Engineer: The target is a DUF1652 domain-containing protein from Pseudomonadaceae: MKRSEHLTVTDIETVLNNSMRSVRSKCRVEADRTLTVQLNYQDEDFTVVGISRDQYRDVQSLRQLGRHLLEEIEATIIMSAMRNNTSLRAKAQAH

The starting nanobody, numbered sequentially along its chain, is: QVQLQESGGGLVEAGGSLRLSCLGSGLLSSFYVIGWFRQAPGKEREFVASIASPHGITNYADSVKGRFTISRDNAKNTVYLQMSSLKPEDTAVYYCAGLSPNRSAVWGQGTQVTVSS

A model of the two together, with the target as the first chain:
Amino acid sequence: MKRSEHLTVTDIETVLNNSMRSVRSKCRVEADRTLTVQLNYQDEDFTVVGISRDQYRDVQSLRQLGRHLLEEIEATIIMSAMRNNTSLRAKAQAH
Amino acid sequence: QVQLQESGGGLVEAGGSLRLSCLGSGLLSSFYVIGWFRQAPGKEREFVASIASPHGITNYADSVKGRFTISRDNAKNTVYLQMSSLKPEDTAVYYCAGLSPNRSAVWGQGTQVTVSS
């Protein structure tokens, strides 16, 4: 069923937005059929390029993509906030 | 535990370029995110750039946007920091760091970058 219908960019955006609470997404399909996703999380902008068609061809794949993108955003936010106190916390956690 | 080793630091003239490498003793893809930090003498360590797995979401400090590019080559188990248009204020020890799914962090030993005017 879904294989025979093309998901529109709006459909892709809707599924991703429902899969990633706290994240707004805008998408475009590039000429090479890869997906580019622009993500906004807590006033920070992130861009992902080169997403293969296998990751966005149907709703199930899109939900998995959304979960992974949210995890990646959260990890980048944690890392970007590491500061002077990070070395003490990092040492304790690494051991 | 995966250990991280930076390389590629050195002395470079302002306006020049360098590429730093971060190699892991184990798979770097086991980290949620790998990033670069830098610390100039007398200053706090600051975030420079990061790249997350598996989709490669990148993030950059405002001070390096447009000049530095972080990238990953999974086949070589390496994360790179391509630095261009270098300025004397980029002089620092650059550290690679990895953040694992359990929120633990691993740090490299650092590589010195010195930008002469």

Analyst: All structures and binding outcomes here are predictions from a modeled interface, not measurements.

Engineer: Would the binder bind better or worse after I to W at position 34 and I to Y at position 57?

Analyst: Worse, the prediction says, so we keep the starting design. Binder position 34 hardly meets the target either way. Y57 reaches target T76 but gives up I57's contacts with target L69, E72 and I73 only in part, keeping I73. Binder G56 also loses its backbone hydrogen bond to target E72, so the ring may fit poorly.

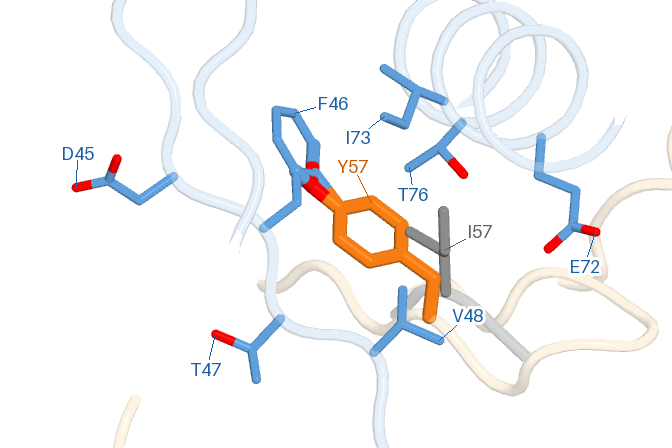
I to Y at position 57 is shown near target F46, V48 and T76, with the old side chain gray, the new one orange and target residues blue. Only one of the repeated predictions is pictured each time, with dashes for its possible hydrogen bonds; the text goes by what most predictions agree on, which may be fewer bonds.

Engineer: If we swap in Y to S at 32, G to S at 35, N to A at 59 and A to L at 97, does the binder hold on differently?

Analyst: Yes, it is predicted to lose hold. The smaller residues at 32 and 59 give up target A75 and F46, respectively. Binder L97 now rests against target M79, apparently without making up the loss.

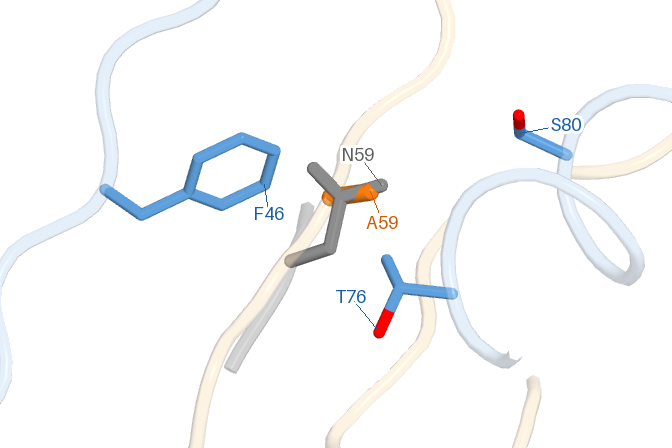
N to A at position 59 is shown with target F46, T76 and S80.

Engineer: Do A to I at 52 and R to Q at 103 bring stronger binding?

Analyst: No, predicted binding weakens greatly. Binder I52 still meets target E72, but the hydrogen bond from binder G56 to that glutamate disappears, and Q103 lets go of target I78. Either change could be responsible.

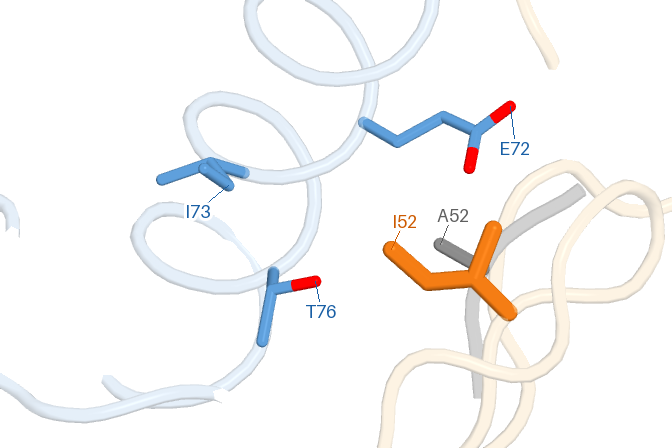
A to I at position 52 is shown with target E72, I73 and T76.

Engineer: Is binding preserved, improved or reduced following A to N at 52 and H to L at 55?

Analyst: Reduced, in the model. Binder N52 adds hydrogen bonds to target T76 and the E72 backbone. Leucine at 55 keeps histidine's packing, but its side chain cannot hydrogen-bond to target Q55 and E72, which plausibly costs more.

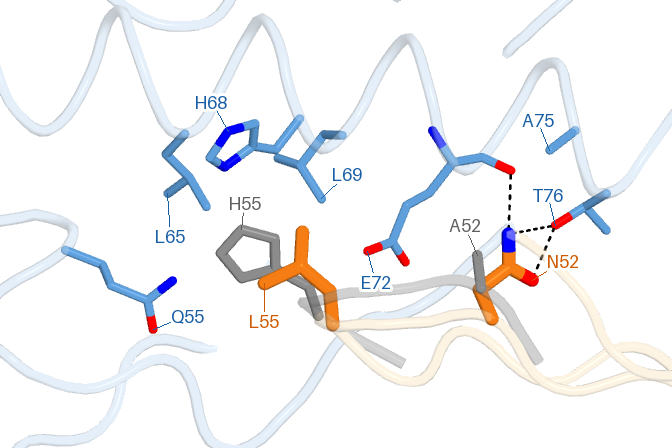
H to L at 55 and A to N at 52 are shown with target Q55, E72 and T76.

Engineer: True or false: A to T at 52 with N to M at 59 would favor binding.

Analyst: True, as predicted, and this becomes the best design so far. The small hydroxyl side chain of binder T52 hydrogen-bonds to target E72, while the longer M59 spreads across target E44, F46, T76 and S80. Both may help, even though binder G56 loses its hydrogen bond.

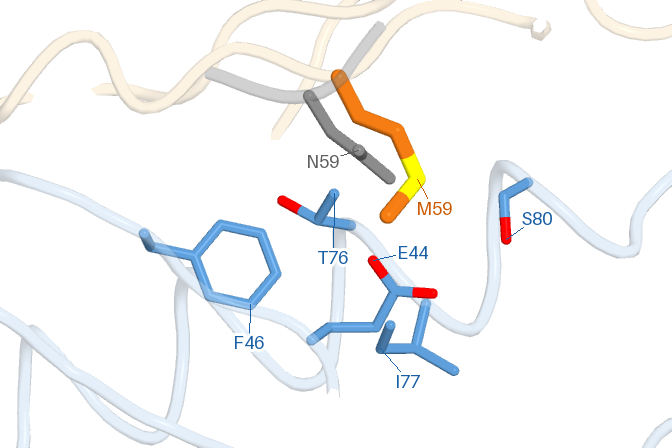
N to M at position 59 is shown with target E44, F46, T76 and S80.

Engineer: Do V to K at 33 and R to P at 103 undermine what that design does well?

Analyst: Yes, severely, by prediction. Binder V33 lay against target A75 and M79, and R103 against target I78. The variant cannot be placed reliably, so it is only a guess that lysine's charge suits that nonpolar patch poorly or that proline distorts the loop.

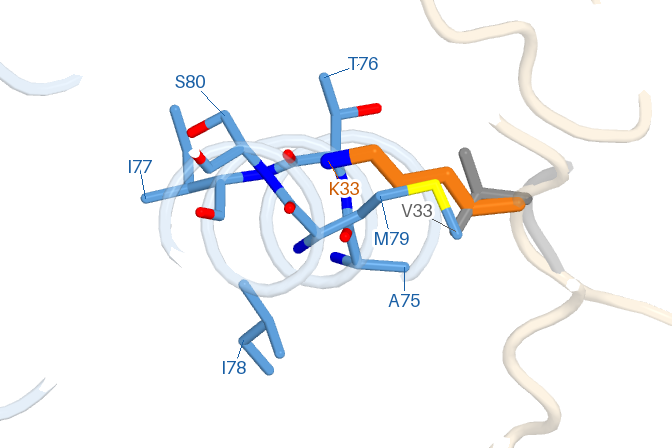
V to K at position 33 is laid onto the earlier design's pose, near target A75 and M79.

Engineer: Would binding be better or worse after S to R at 50 and G to M at 98?

Analyst: Much worse, the model suggests. Binder R50 hydrogen-bonds to target T76 and S80, while M98 only grazes target M79. However, binder F47 leaves target M79 and S80, and binder Y32 leaves target A75. The added bulk may disrupt useful aromatic packing.

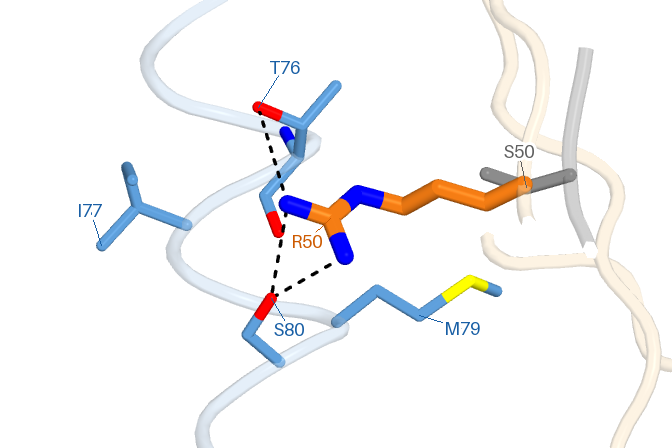
S to R at position 50 is shown with target T76, M79 and S80.

Engineer: With N to D at 102 and R to G at 103, does the binder hold on any differently?

Analyst: Not really; the predicted hold is similar, and neither change is kept. Binder position 102 has no lasting contact either way. G103 drops target I78, while binder E44 gains a salt bridge to target R83. The binder's arginine looks dispensable.

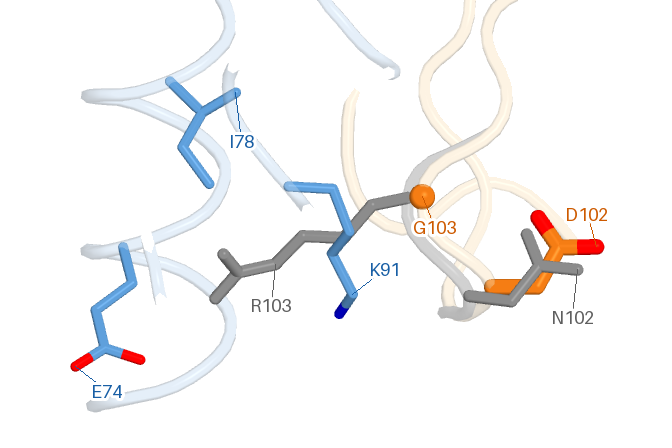
R to G at 103 and N to D at 102 are shown with target E74, I78 and K91.

Engineer: Do T to D at 52 and G to A at 98 give stronger binding than the best design so far?

Analyst: No, computed binding roughly matches it, so that design stays. Binder D52 trades a hydrogen bond for a like charge beside target E72, which ought to hurt. A98 has little contact, but binder L99 gains target M79, perhaps compensating.

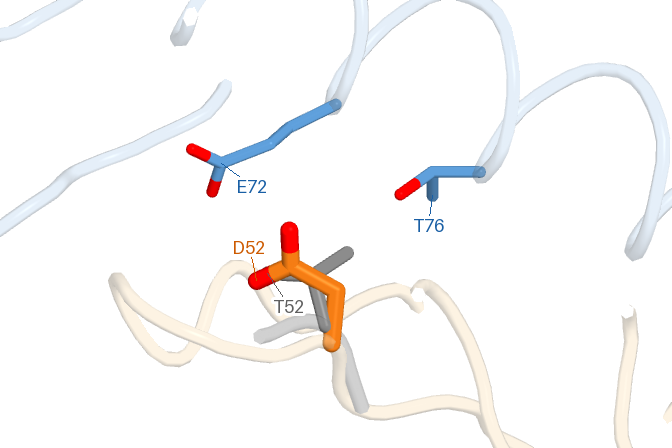
T to D at position 52 is shown with target E72 and T76.

Engineer: Is binding preserved, improved or reduced following Y to K at 32 and T to H at 52?

Analyst: Sharply reduced, in the prediction. Binder K32 forms a salt bridge with target E71, and H52 hydrogen-bonds there instead of to target E72. The binder shifts, its F37 leaving target M82 and its F47 leaving target M79 and S80. The polar gains seem a poor trade.

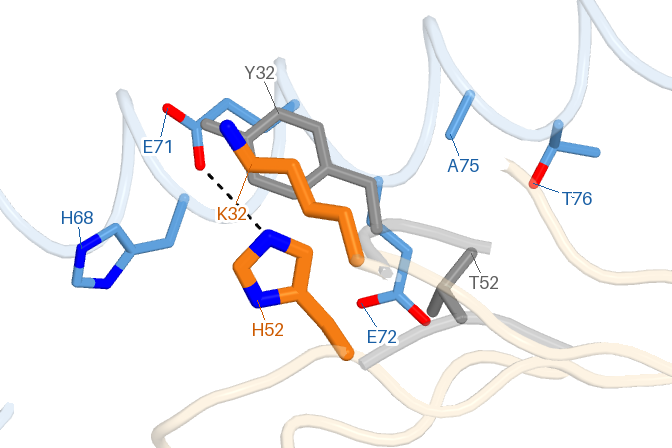
T to H at 52 and Y to K at 32 are shown with target E71, E72 and A75.

Engineer: True or false: G to R at 35 with L to T at 99 would favor binding.

Analyst: False; it is expected to disfavor binding strongly. Binder R35 hydrogen-bonds to the backbone of target A75, but T99 loses target I78. The pose moves, and binder V33 and F37 come off target M79, possibly because arginine crowds that nonpolar area.

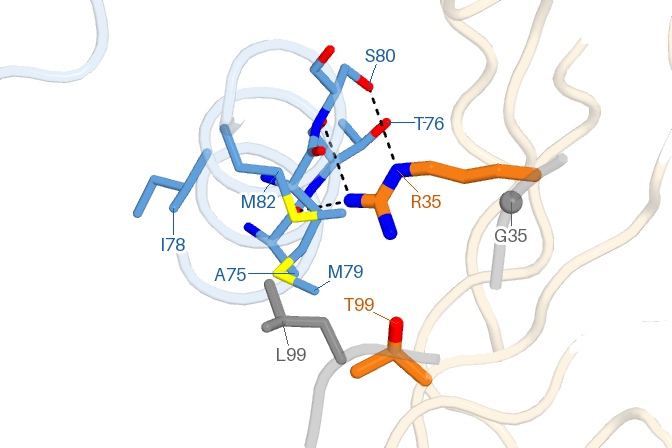
G to R at 35 and L to T at 99 are shown with target A75, I78 and M79.

Engineer: Do P to I at 54, I to M at 57, M to N at 59 and R to G at 103 undermine the best design so far?

Analyst: No, they improve its predicted binding, and all carry forward. Binder M57 extends beyond target F46 and V48 to L69, E72 and I73. Binder N59 hydrogen-bonds to the backbone of target D45, binder T58 pairs backbones with target T47, and binder K65 forms a salt bridge with target D45. I54 keeps target E72, and G103 releases target I78. Flexible methionine may help the loop settle along the target strand, though this step isolates no single change.

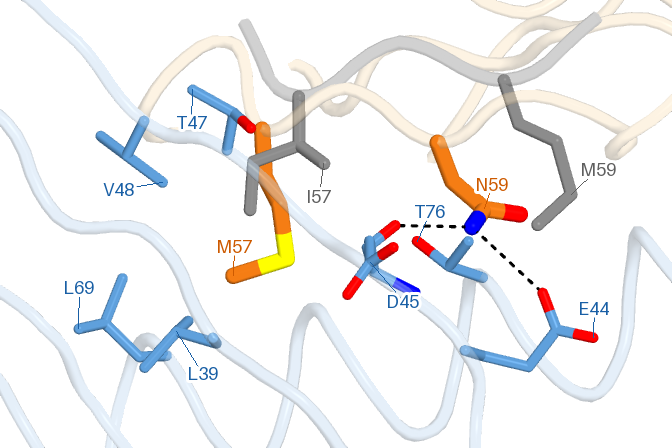
I to M at 57 and M to N at 59 are shown with target D45, T47, V48 and L69.

Engineer: Would binding be better or worse after Y to Q at 32, H to G at 55, M to L at 57 and A to S at 105?

Analyst: Far worse, as modeled. Binder G55 retains only its backbone hydrogen bond to target E72, L57 reaches just target F46 and V48, and the bonds to the target strand's backbone disappear. Q32 also loses target E71, and S105 only brushes target M82.

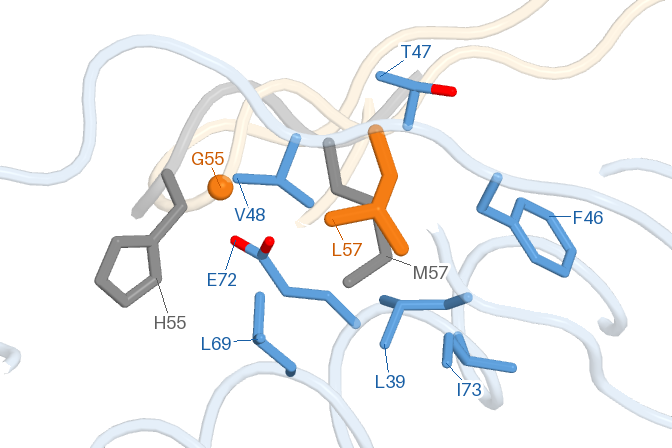
M to L at 57 and H to G at 55 are shown with target F46, V48, L69 and E72.

Engineer: If we swap in Y to Q at 32 and I to V at 54, does the hold differ?

Analyst: Yes, it is predicted to hold better, and both changes stay. Binder Q32 keeps target A75 but loses E71, V54 draws back from target E72, and binder H55 regains target L69. These contacts don't clearly explain the gain, but Q32 now seems an unlikely cause of the previous step's decline.

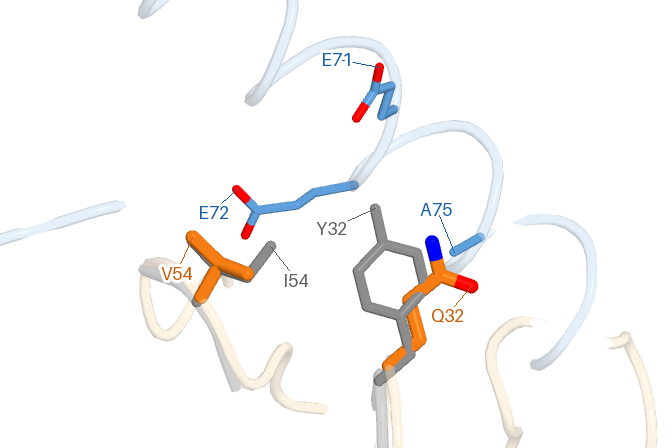
Y to Q at 32 and I to V at 54 are shown with target E71, E72 and A75.

Engineer: Do S to Y at 50, T to I at 52, H to W at 55 and M to Q at 57 strengthen binding?

Analyst: No, predicted binding falls steeply, with no trustworthy pose to inspect. Binder T52 and H55 had hydrogen-bonded to target E72, and M57 had covered a largely nonpolar patch. Crowding or mismatched polarity could be responsible.

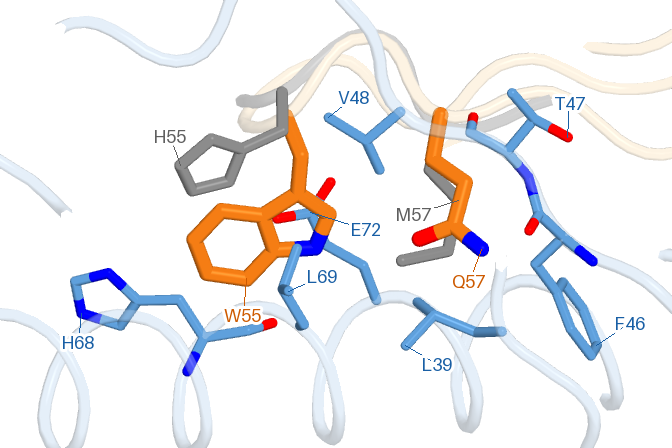
H to W at 55 and M to Q at 57 are laid onto the earlier design's pose, near target F46, H68 and E72.

Engineer: Is binding preserved, improved or reduced following I to A at 34 and M to Y at 57?

Analyst: Greatly reduced, by prediction. Binder position 34 remains peripheral. Y57 meets target F46, T47 and T76 but loses V48, L69, E72 and I73, and binder T58 and N59 lose their bonds to the strand. Tyrosine again looks ill-suited, though both steps that try it also alter position 34.

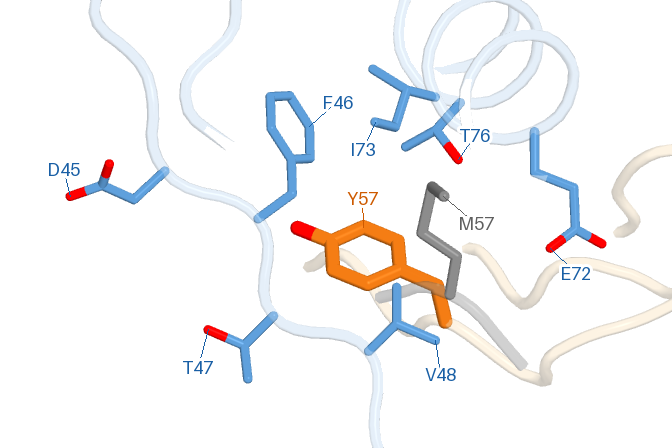
M to Y at position 57 is shown with target F46, T47, V48 and T76.

Engineer: Which design comes out best overall?

Analyst: The one carrying Y to Q at 32, A to T at 52, P to V at 54, I to M at 57 and R to G at 103, with N59 restored. It has a confidently modeled interface and is predicted to bind far better than the start: QVQLQESGGGLVEAGGSLRLSCLGSGLLSSFQVIGWFRQAPGKEREFVASITSVHGMTNYADSVKGRFTISRDNAKNTVYLQMSSLKPEDTAVYYCAGLSPNGSAVWGQGTQVTVSS

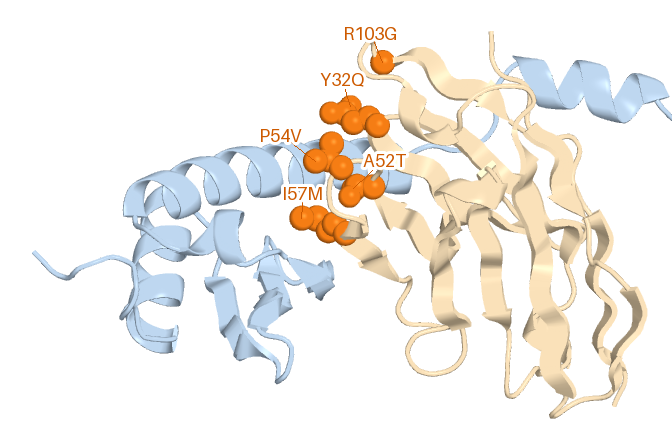
The final complex shows the target in pale blue, the binder in pale orange and side chains that differ from the start as orange spheres.

Engineer: What does this target want from a binder?

Analyst: The predictions favor histidine at binder position 55, which combines packing with hydrogen bonds to target Q55 and E72, and a small residue such as threonine at 52. They favor flexible, nonpolar methionine at 57, spanning the target's strand and helix, with binder T58, N59 and K65 securing target T47 and D45. Binder V33, F37, F47, L99, A105 and W107 supply nonpolar cover for the target stretch from A75 to M82.

They disfavor designs that replace binder H55, put tyrosine at 57, or bring long, charged side chains to 33, 35 or 50, although each of those changes comes with others. New hydrogen bonds or salt bridges appear not to pay when they cost the packing around target M79.